# Fitting an antibody to a charged helix and its flanking loops

This site on a KTSC domain-containing protein from uncultured Acetatifactor sp. poses a mixed chemical problem. A short helix presents an aspartate and neighbouring arginines, while nearby loops offer hydrophobic side chains and exposed backbone. A binder must cover these surfaces and compensate the polar groups for the water they lose. Here the binder is an antibody Fv, with chains VH and VL. Every structure and every verdict on binding below comes from computation, with no experimental measurement behind it.

Target sequence: MQESESTQEKEDGTIRHISFYSGIIQTMGYDPQYALLEIRLVGDGKVRQYSDVPEETWYHLRESYHPDTYYRRHICGCYKEYVVLEGSA

Starting design: VH: EVKLDETGGGLVQPGRPMKLSCVASGFSFIYAYFNWVRQSPEKGLEWVAQIENQGDNSETYYSDSVKGRFTISRDDSKSSVYLQMNNLRVEDMGIYYCTGDLYNEEYWGQGTSVTVSS VL: DVVMTQTPLSLPVSLGDQASISCRSSQSLEDSPGVIDLRWYLQKPGQSPKVLIYKVSNRQSGVPDRFSGSGSGTDFTLKISRVEAEDLGVYFCSQELDGKYTFGGGTKLEIK

Structure prediction before any mutation:
Amino acid sequence: MQESESTQEKEDGTIRHISFYSGIIQTMGYDPQYALLEIRLVGDGKVRQYSDVPEETWYHLRESYHPDTYYRRHICGCYKEYVVLEGSA
Amino acid sequence: EVKLDETGGGLVQPGRPMKLSCVASGFSFIYAYFNWVRQSPEKGLEWVAQIENQGDNSETYYSDSVKGRFTISRDDSKSSVYLQMNNLRVEDMGIYYCTGDLYNEEYWGQGTSVTVSS
Amino acid sequence: DVVMTQTPLSLPVSLGDQASISCRSSQSLEDSPGVIDLRWYLQKPGQSPKVLIYKVSNRQSGVPDRFSGSGSGTDFTLKISRVEAEDLGVYFCSQELDGKYTFGGGTKLEIK
């Protein structure tokens, strides 16, 4: 199983991230109200936000047997990307 | 600074083996996937092989022209990618480039020349 | 195998001109979800290719905004809004579909 979740993250109006065991994804989260996907990559101090991501794509990413390849092929460069500098929480 | 350094090229007779090496630095090697691409005046640029990052089990893929003869591999502890080329043919000659891709940033080495001649 | 055909083979320009380079594939490059992995490269004399554009229209970091990519289906275009001396060289397109990559034959951008 390439997925691990934390259910105790604090709410402050930001997208909640789950821990995700892939080679390159450290944490990720999805807001279905605004169709926003956020991904923090391993070794990258940035949170990448993707707009207009269908909820189905979020579920496909979570269920993928090859999540790094899924991200590379079907997320990166497929949706408008915004870099969000995540300050220390 | 990202750097990919290919070595191991040279002159080889048809039917003989040769092994190419590519040493990478300046980025997170273990999360990157890599390709070998060759270039010749006759055929232009040709993709040869790919190896995925360890998180995707370092799976390998080969062009039909080299399948069964060439083997791509990686050694993450040495930040190195290899191409073992067996039973070389004249049609395999060209400049061999190592390429690496991390987070949609694609990098190319300077290439190593492979000459296959009797 | 997917064949990538580039036109023109040679494109003479004056500095400051707009340039347009075409790449056509022998079949649709859309994968099952509808994603197209088409890339553009510039190879200057004596150098290896360098990536300019990935996934049709995304510029790689450090690539000037005078480069833009577009297209769909089988027809793709790279445009340079104002050619500079550093843009001269051979341009290649490439595609990836089902784990297999192929390259176009190249377009030489050169001074008239």
């Amino acid at each position: 199983m390439q997925e691990s979740e934390s259910t105790q993250e604090k709410e402050d109006g930001t997208i909640r991230h789950i821990s995700f065991y892939s080679g390159i994804i450290q944490t990720m989260g999805y807001d279905p109200q605004y169709a926003l996907l956020e991904i923090r990559l391993v070794g990258d101090g940035k949170v990448r936000q993707y707009s207009d991501v269908p909820e189905e794509t979020w579920y496909h990413l979570r269920e993928s047997y090859h999540p790094d390849t899924y991200y590379r092929r079907h997320i990166c460069g497929c949706y408008k990307e915004y870099v969000v500098l995540e300050g220390s929480a | 600074e990202v750097k990919l350094d290919e070595t191991g090229g040279g002159l080889v007779q048809p039917g003989r083996p040769m092994k190419l090496s590519c040493v990478a630095s300046g980025f997170s090697f273990i999360y990157a996937y890599f390709n070998w691409v060759r270039q010749s005046p006759e055929k232009g640029l040709e993709w040869v092989a790919q190896i995925e990052n360890q998180g995707d089990n370092s799976e390998t893929y080969y062009s039909d022209s080299v399948k069964g003869r060439f083997t791509i591999s990686r050694d993450d502890s040495k930040s190195s990618v290899y191409l073992q080329m067996n039973n070389l043919r004249v049609e395999d000659m060209g400049i061999y480039y190592c390429t690496g891709d991390l987070y949609n940033e694609e990098y190319w080495g300077q290439g190593t020349s492979v000459t296959v001649s009797s | 195998d997917v064949v990538m055909t580039q036109t023109p083979l040679s494109l003479p320009v004056s500095l400051g001109d707009q340039a347009s380079i075409s790449c056509r594939s022998s079949q649709s490059l859309e994968d099952s979800p509808g994603v197209i992995d088409l890339r553009w490269y510039l190879q200057k004399p004596g150098q290896s290719p360098k990536v300019l554009i990935y996934k049709v229209s995304n510029r790689q970091s450090g690539v000037p905004d005078r480069f833009s990519g577009s297209g769909s289906g089988t027809d793709f275009t790279l445009k340079i809004s104002r050619v500079e001396a550093e843009d001269l060289g051979v341009y290649f397109c490439s595609q990836e579909l089902d784990g297999k990559y192929t390259f176009g034959g190249g377009t030489k951008l050169e001074i008239k």

Residues are numbered sequentially along each chain, without an antibody numbering scheme. Binder residues carry a VH or VL label.

In the starting model, VH Y31 rests against the target's G23, I24 and V42, and VH Y103 against its I24 and L41. Along the target's helix, VH Y33 lies against R72, VH N53 hydrogen bonds to D68, and VH E52 and VH D56 hydrogen bond to T69. VL E96 forms a salt bridge with target R73, while VL K55 and VL N58 engage the backbone where the helix ends and a loop begins.

A script chooses the mutations. Each candidate is built on the incumbent, the best design so far, and compared with it.

## The VH loops around the helix and target I24

With VH Y33I, the binder is expected to bind about as tightly as the starting design, which remains the incumbent. The tyrosine in CDR-H1 lies against target R72, whereas the shorter isoleucine only grazes it. The arginine meanwhile gains hydrogen bonds from VH N53 and the backbone of VH Y31, which may offset the lost packing.

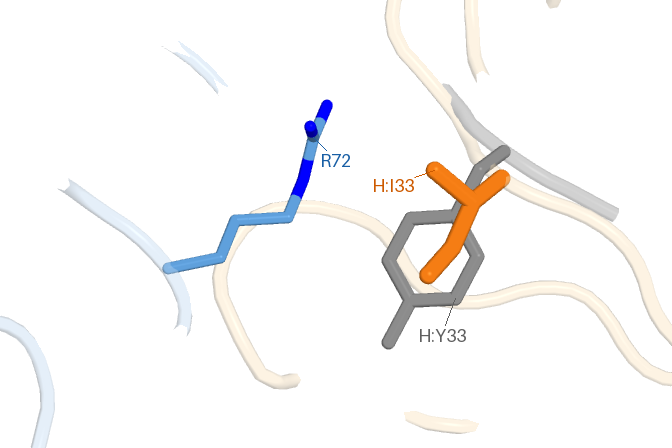
VH Y33I is shown beside target R72, with the old side chain in gray, the new one in orange and the target in blue. The close-ups each come from a single predicted structure, whose polar contacts are dashed; the description keeps to bonds found in a majority of the models.

For VH N53Y, the takeaway is that predicted binding deteriorates. The asparagine in CDR-H2 hydrogen bonds to target D68, but the tyrosine candidate yields no reliable bound structure. A large ring may not fit where a small amide does, though there are no trustworthy contacts to confirm this. The asparagine stays.

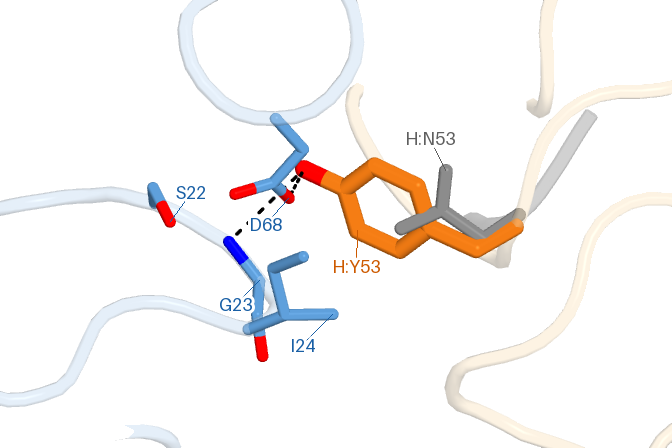
VH N53Y is shown with target S22, G23, I24 and D68.

Consider VH Y31W together with VH G55L, a pair that worsens modelled binding and is dropped. In the incumbent, the tyrosine covers target G23, I24 and V42, and the glycine just brushes target G23 and D68. The mutant cannot be placed with confidence. Both mutations add bulk, and replacing glycine also restricts the backbone, so either or both could be responsible.

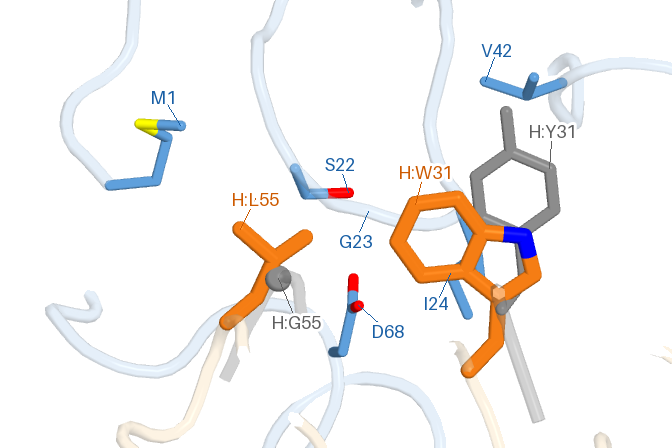
VH Y31W and VH G55L are shown with target residues including G23, I24, V42 and D68.

Against the target, the candidate carrying VH Y103E and VL Y54E is computed to perform on par with the incumbent. In CDR-H3, the tyrosine's packing against target I24 and L41 gives way to a salt bridge with target R48, but the new carboxylate also sits near the like charge of target D44. These effects may roughly cancel. VL position 54, in the framework, skims target G77 before and after, and VL V35 gains contact with target H74. Neither mutation is kept.

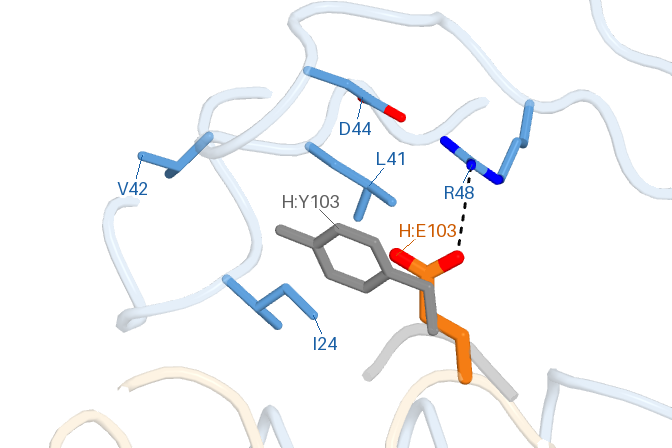
VH Y103E is shown with target I24, L41, V42, D44 and R48.

Predicted affinity for VH N53I stays about the same, so the incumbent stands. Isoleucine cannot make the asparagine's hydrogen bond to target D68 and leans against that residue instead. VH E52 gains salt bridges with target R72 and R73, while VH D56 trades packing against target D68 for a hydrogen bond to target H66. The asparagine's bond therefore seems replaceable, which suggests that the earlier tyrosine suffers from its size or shape.

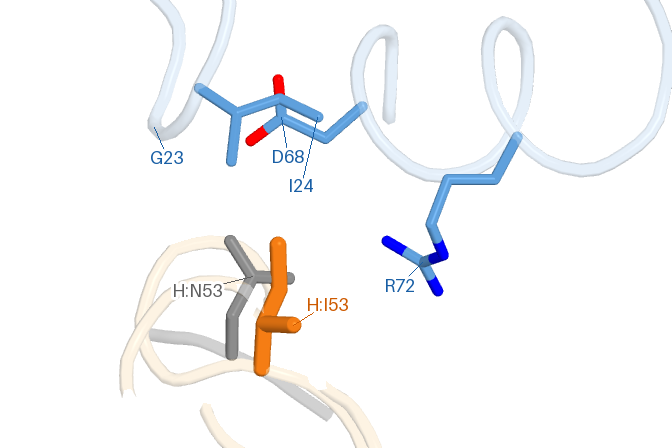
VH N53I is shown with target G23, I24, D68 and R72.

The VH Y103L candidate's computed affinity increases, and it becomes the incumbent. Like tyrosine, leucine touches target I24, but it leaves target L41 for Y71 and R72 on the helix. VH E52 loses its hydrogen bond to target T69. A plausible reading is that leucine fits between loop and helix, where an aromatic ring and an arginine's hydrocarbon stem offer nonpolar surface. Neither tyrosine nor glutamate makes that connection here.

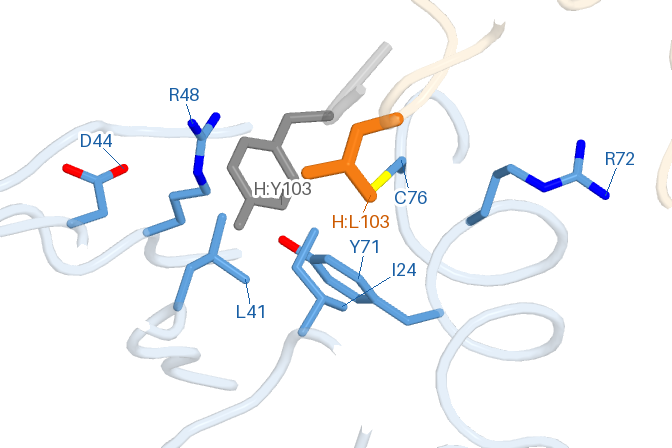
VH Y103L is shown with target residues including I24, L41, Y71 and R72.

## VL and CDR-H3 near the end of the helix

With VL N58H, the binder is expected to hold on about as tightly as before. Histidine in CDR-L2 preserves the asparagine's hydrogen bond to the backbone of target G77 and adds some packing there. Either polar side chain appears able to serve this exposed backbone, and the asparagine is retained.

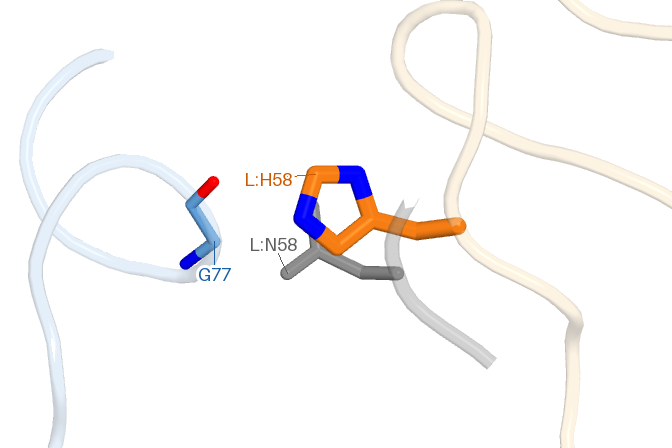
VL N58H is shown beside target G77.

The takeaway for VH L102F is that modelled binding holds steady. Neither leucine nor phenylalanine makes a lasting contact with the target, although the position adjoins VH L103. Extra hydrophobic surface presumably earns nothing without a partner to cover, and the mutation is left behind.

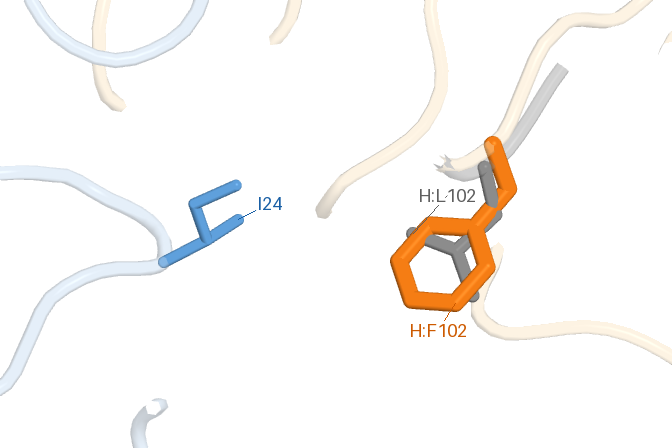
VH L102F is shown with target I24.

Consider VL R39Y, which leaves predicted binding essentially unchanged. The arginine in CDR-L1 has no stable contact with the target, and tyrosine only just reaches target R72. VH D101 gains a salt bridge with that target arginine, perhaps because a competing positive charge is gone. The new pairing brings no clear net benefit, so the incumbent remains.

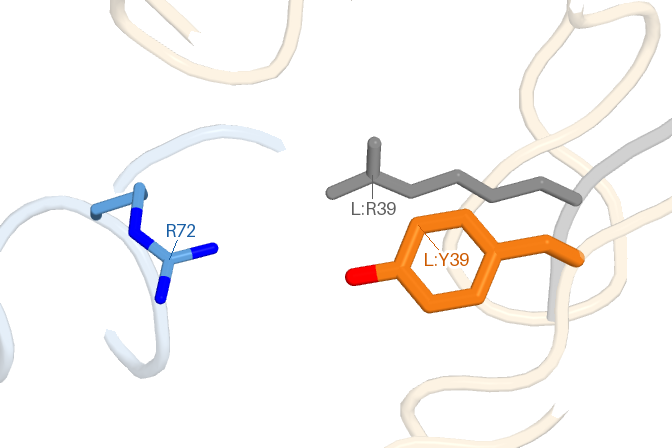
VL R39Y is shown with target R72.

## VH contacts at target G23 and along the helix

The candidate combining VH Y31Q and VH D56E is predicted to perform far better than the incumbent, and both mutations are carried forward. Glutamine keeps the tyrosine's contact with target I24, gives up target V42 and hydrogen bonds to the backbone of target G23. Glycine has no side chain to shield its backbone, so it is an accessible partner for an amide.

At VH position 56, glutamate reaches one methylene farther than aspartate. It gives up the bond to the target's T69 side chain, keeps the one to that residue's backbone, and adds bonds to target H66 and the backbone of target D68. It still sits near the negative charge of target D68. Elsewhere, VH E52 regains target T69 and forms a salt bridge with target R72, VH N53 bonds to the same arginine, and VH E59 loses contact with target H66. This candidate alone cannot divide the credit between its mutations.

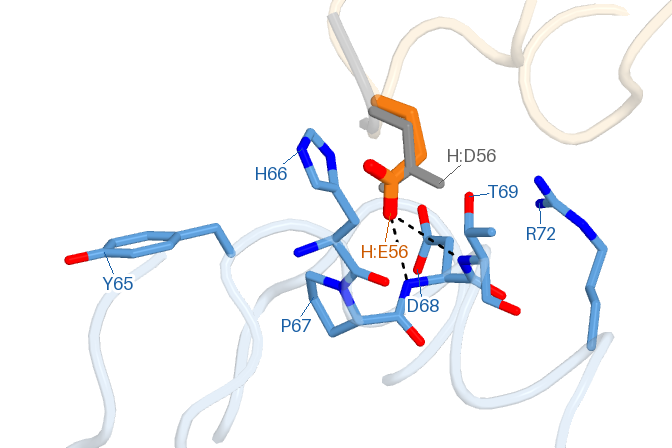
VH D56E is shown with target Y65, H66, P67, D68, T69 and R72.

Predicted affinity for the reversion VH E56D goes down, so glutamate stays. Aspartate still bonds to the backbone of target D68 and T69, but exchanges the bond to target H66 for one to the threonine's side chain. The contacts just gained by VH E52 and VH N53 disappear, although VH Y33 adds a hydrogen bond to target R72. Because VH Q31 is still present, this comparison isolates a contribution from glutamate, probably through its longer reach.

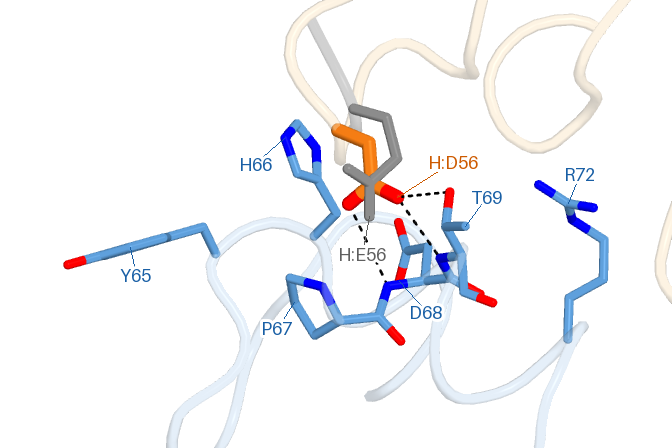
VH E56D is shown with target residues including H66, D68, T69 and R72.

The VH N104W candidate's computed affinity decreases, and it is set aside. The asparagine in CDR-H3 lightly touches target R72 and C76, whereas tryptophan presses against that arginine and bonds to its backbone. VH D101 and VH L103 also gain contacts with target R72, and VH Y33 with target T69. However, VH E52 loses its links to both target residues, and VH N53 loses its bond to the arginine. The bulky ring seems to rearrange this polar network at a net cost.

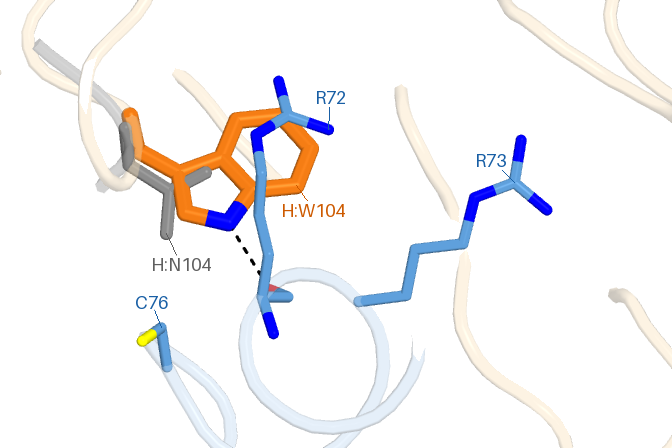
VH N104W is shown with target R72, R73 and C76.

With VH E56H, the binder is expected to bind far less tightly, and the incumbent is unchanged. Histidine still hydrogen bonds to target H66 and T69, but the bond to the backbone of target D68 goes, as does the one between VH N53 and target R72. These modest changes do not fully explain so large a drop. One possibility is that a carboxylate suits the start of a helix, where backbone NH groups lack partners, even with a like charge nearby.

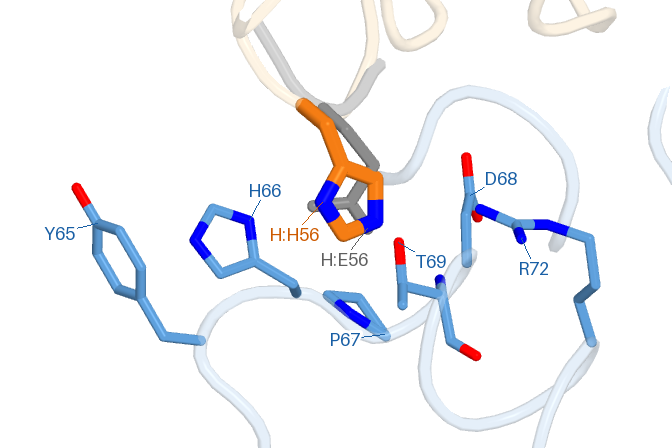
VH E56H is shown with target residues including H66, P67, D68 and T69.

## CDR-H1 against target R72

For VH Y33L, the takeaway is that predicted binding improves, making this candidate the incumbent. Leucine lies against target R72 as tyrosine does, while that arginine loses its salt bridge with VH E52 and its hydrogen bond with VH N53. Those links are evidently not essential, and the contacts alone do not explain the gain. Leucine may fit the arginine's stem better than a ring or a beta-branched isoleucine, though the isoleucine result comes from an earlier background.

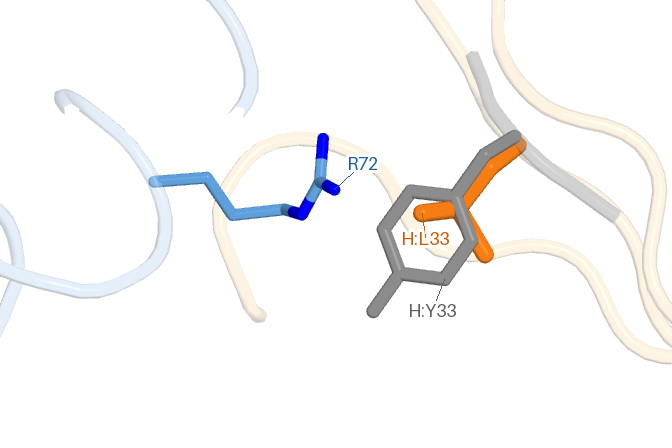
VH Y33L is shown beside target R72.

Consider VH L33D, which greatly worsens modelled binding and is discarded. Aspartate replaces leucine's packing against target R72 with a salt bridge. VL D37 also gains a salt bridge with target R73, while VH N53 loses its bond to target D68. Stripping water from a carboxylate is costly, and the new charge pairs probably fail to repay both that cost and the lost contacts.

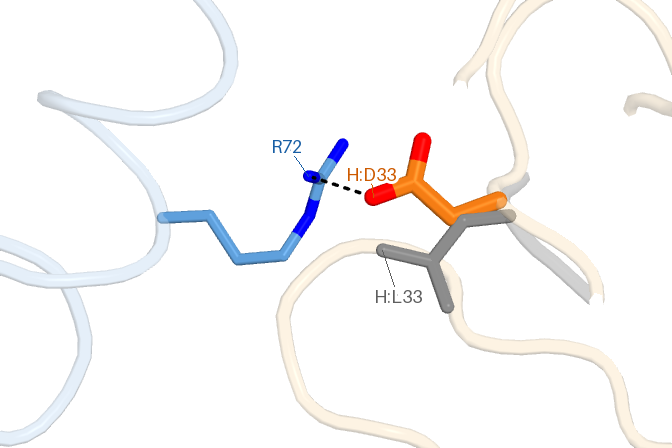
VH L33D is shown beside target R72.

## The assembled interface

The best design overall carries VH Y31Q, Y33L, D56E and Y103L, with VL unchanged. It is predicted to bind far better than the starting design, and its interface is modelled with confidence.

Final design: VH: EVKLDETGGGLVQPGRPMKLSCVASGFSFIQALFNWVRQSPEKGLEWVAQIENQGENSETYYSDSVKGRFTISRDDSKSSVYLQMNNLRVEDMGIYYCTGDLLNEEYWGQGTSVTVSS VL: DVVMTQTPLSLPVSLGDQASISCRSSQSLEDSPGVIDLRWYLQKPGQSPKVLIYKVSNRQSGVPDRFSGSGSGTDFTLKISRVEAEDLGVYFCSQELDGKYTFGGGTKLEIK

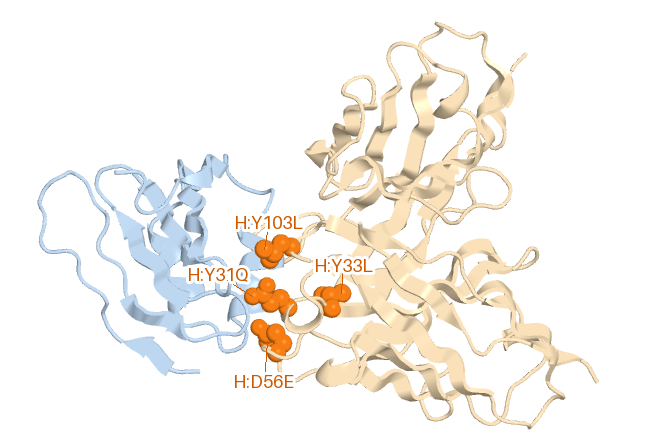
The whole final complex is shown with the target in pale blue, the binder in pale orange and the side chains that differ from the start as orange spheres.

The predictions favor medium-sized nonpolar side chains around target R72: leucine at VH 33, and leucine at VH 103, where it also reaches target I24, Y71 and C76. Near target H66, D68 and T69, they favor glutamate at VH 56 over aspartate and especially histidine, supported by hydrogen bonds from VH E52 and VH N53. Glutamine at VH 31 suits the backbone of target G23, although its separate contribution is not established.

On the other chain, VL K55 and VL N58 bond to backbone around the helix end, VL D31 and VL E96 pair with target R73, and VL P33 and VL V35 cover target H74 and C78. Of these, only VL 58 is varied, and it tolerates histidine.

The predictions argue against large aromatic residues at VH 53 or VH 104, added bulk at VH 31 and VH 55 together, and aspartate at VH 33. Overall, they favor a binder that meets the start of the helix with a long acidic side chain and surrounds target R72 with close nonpolar packing.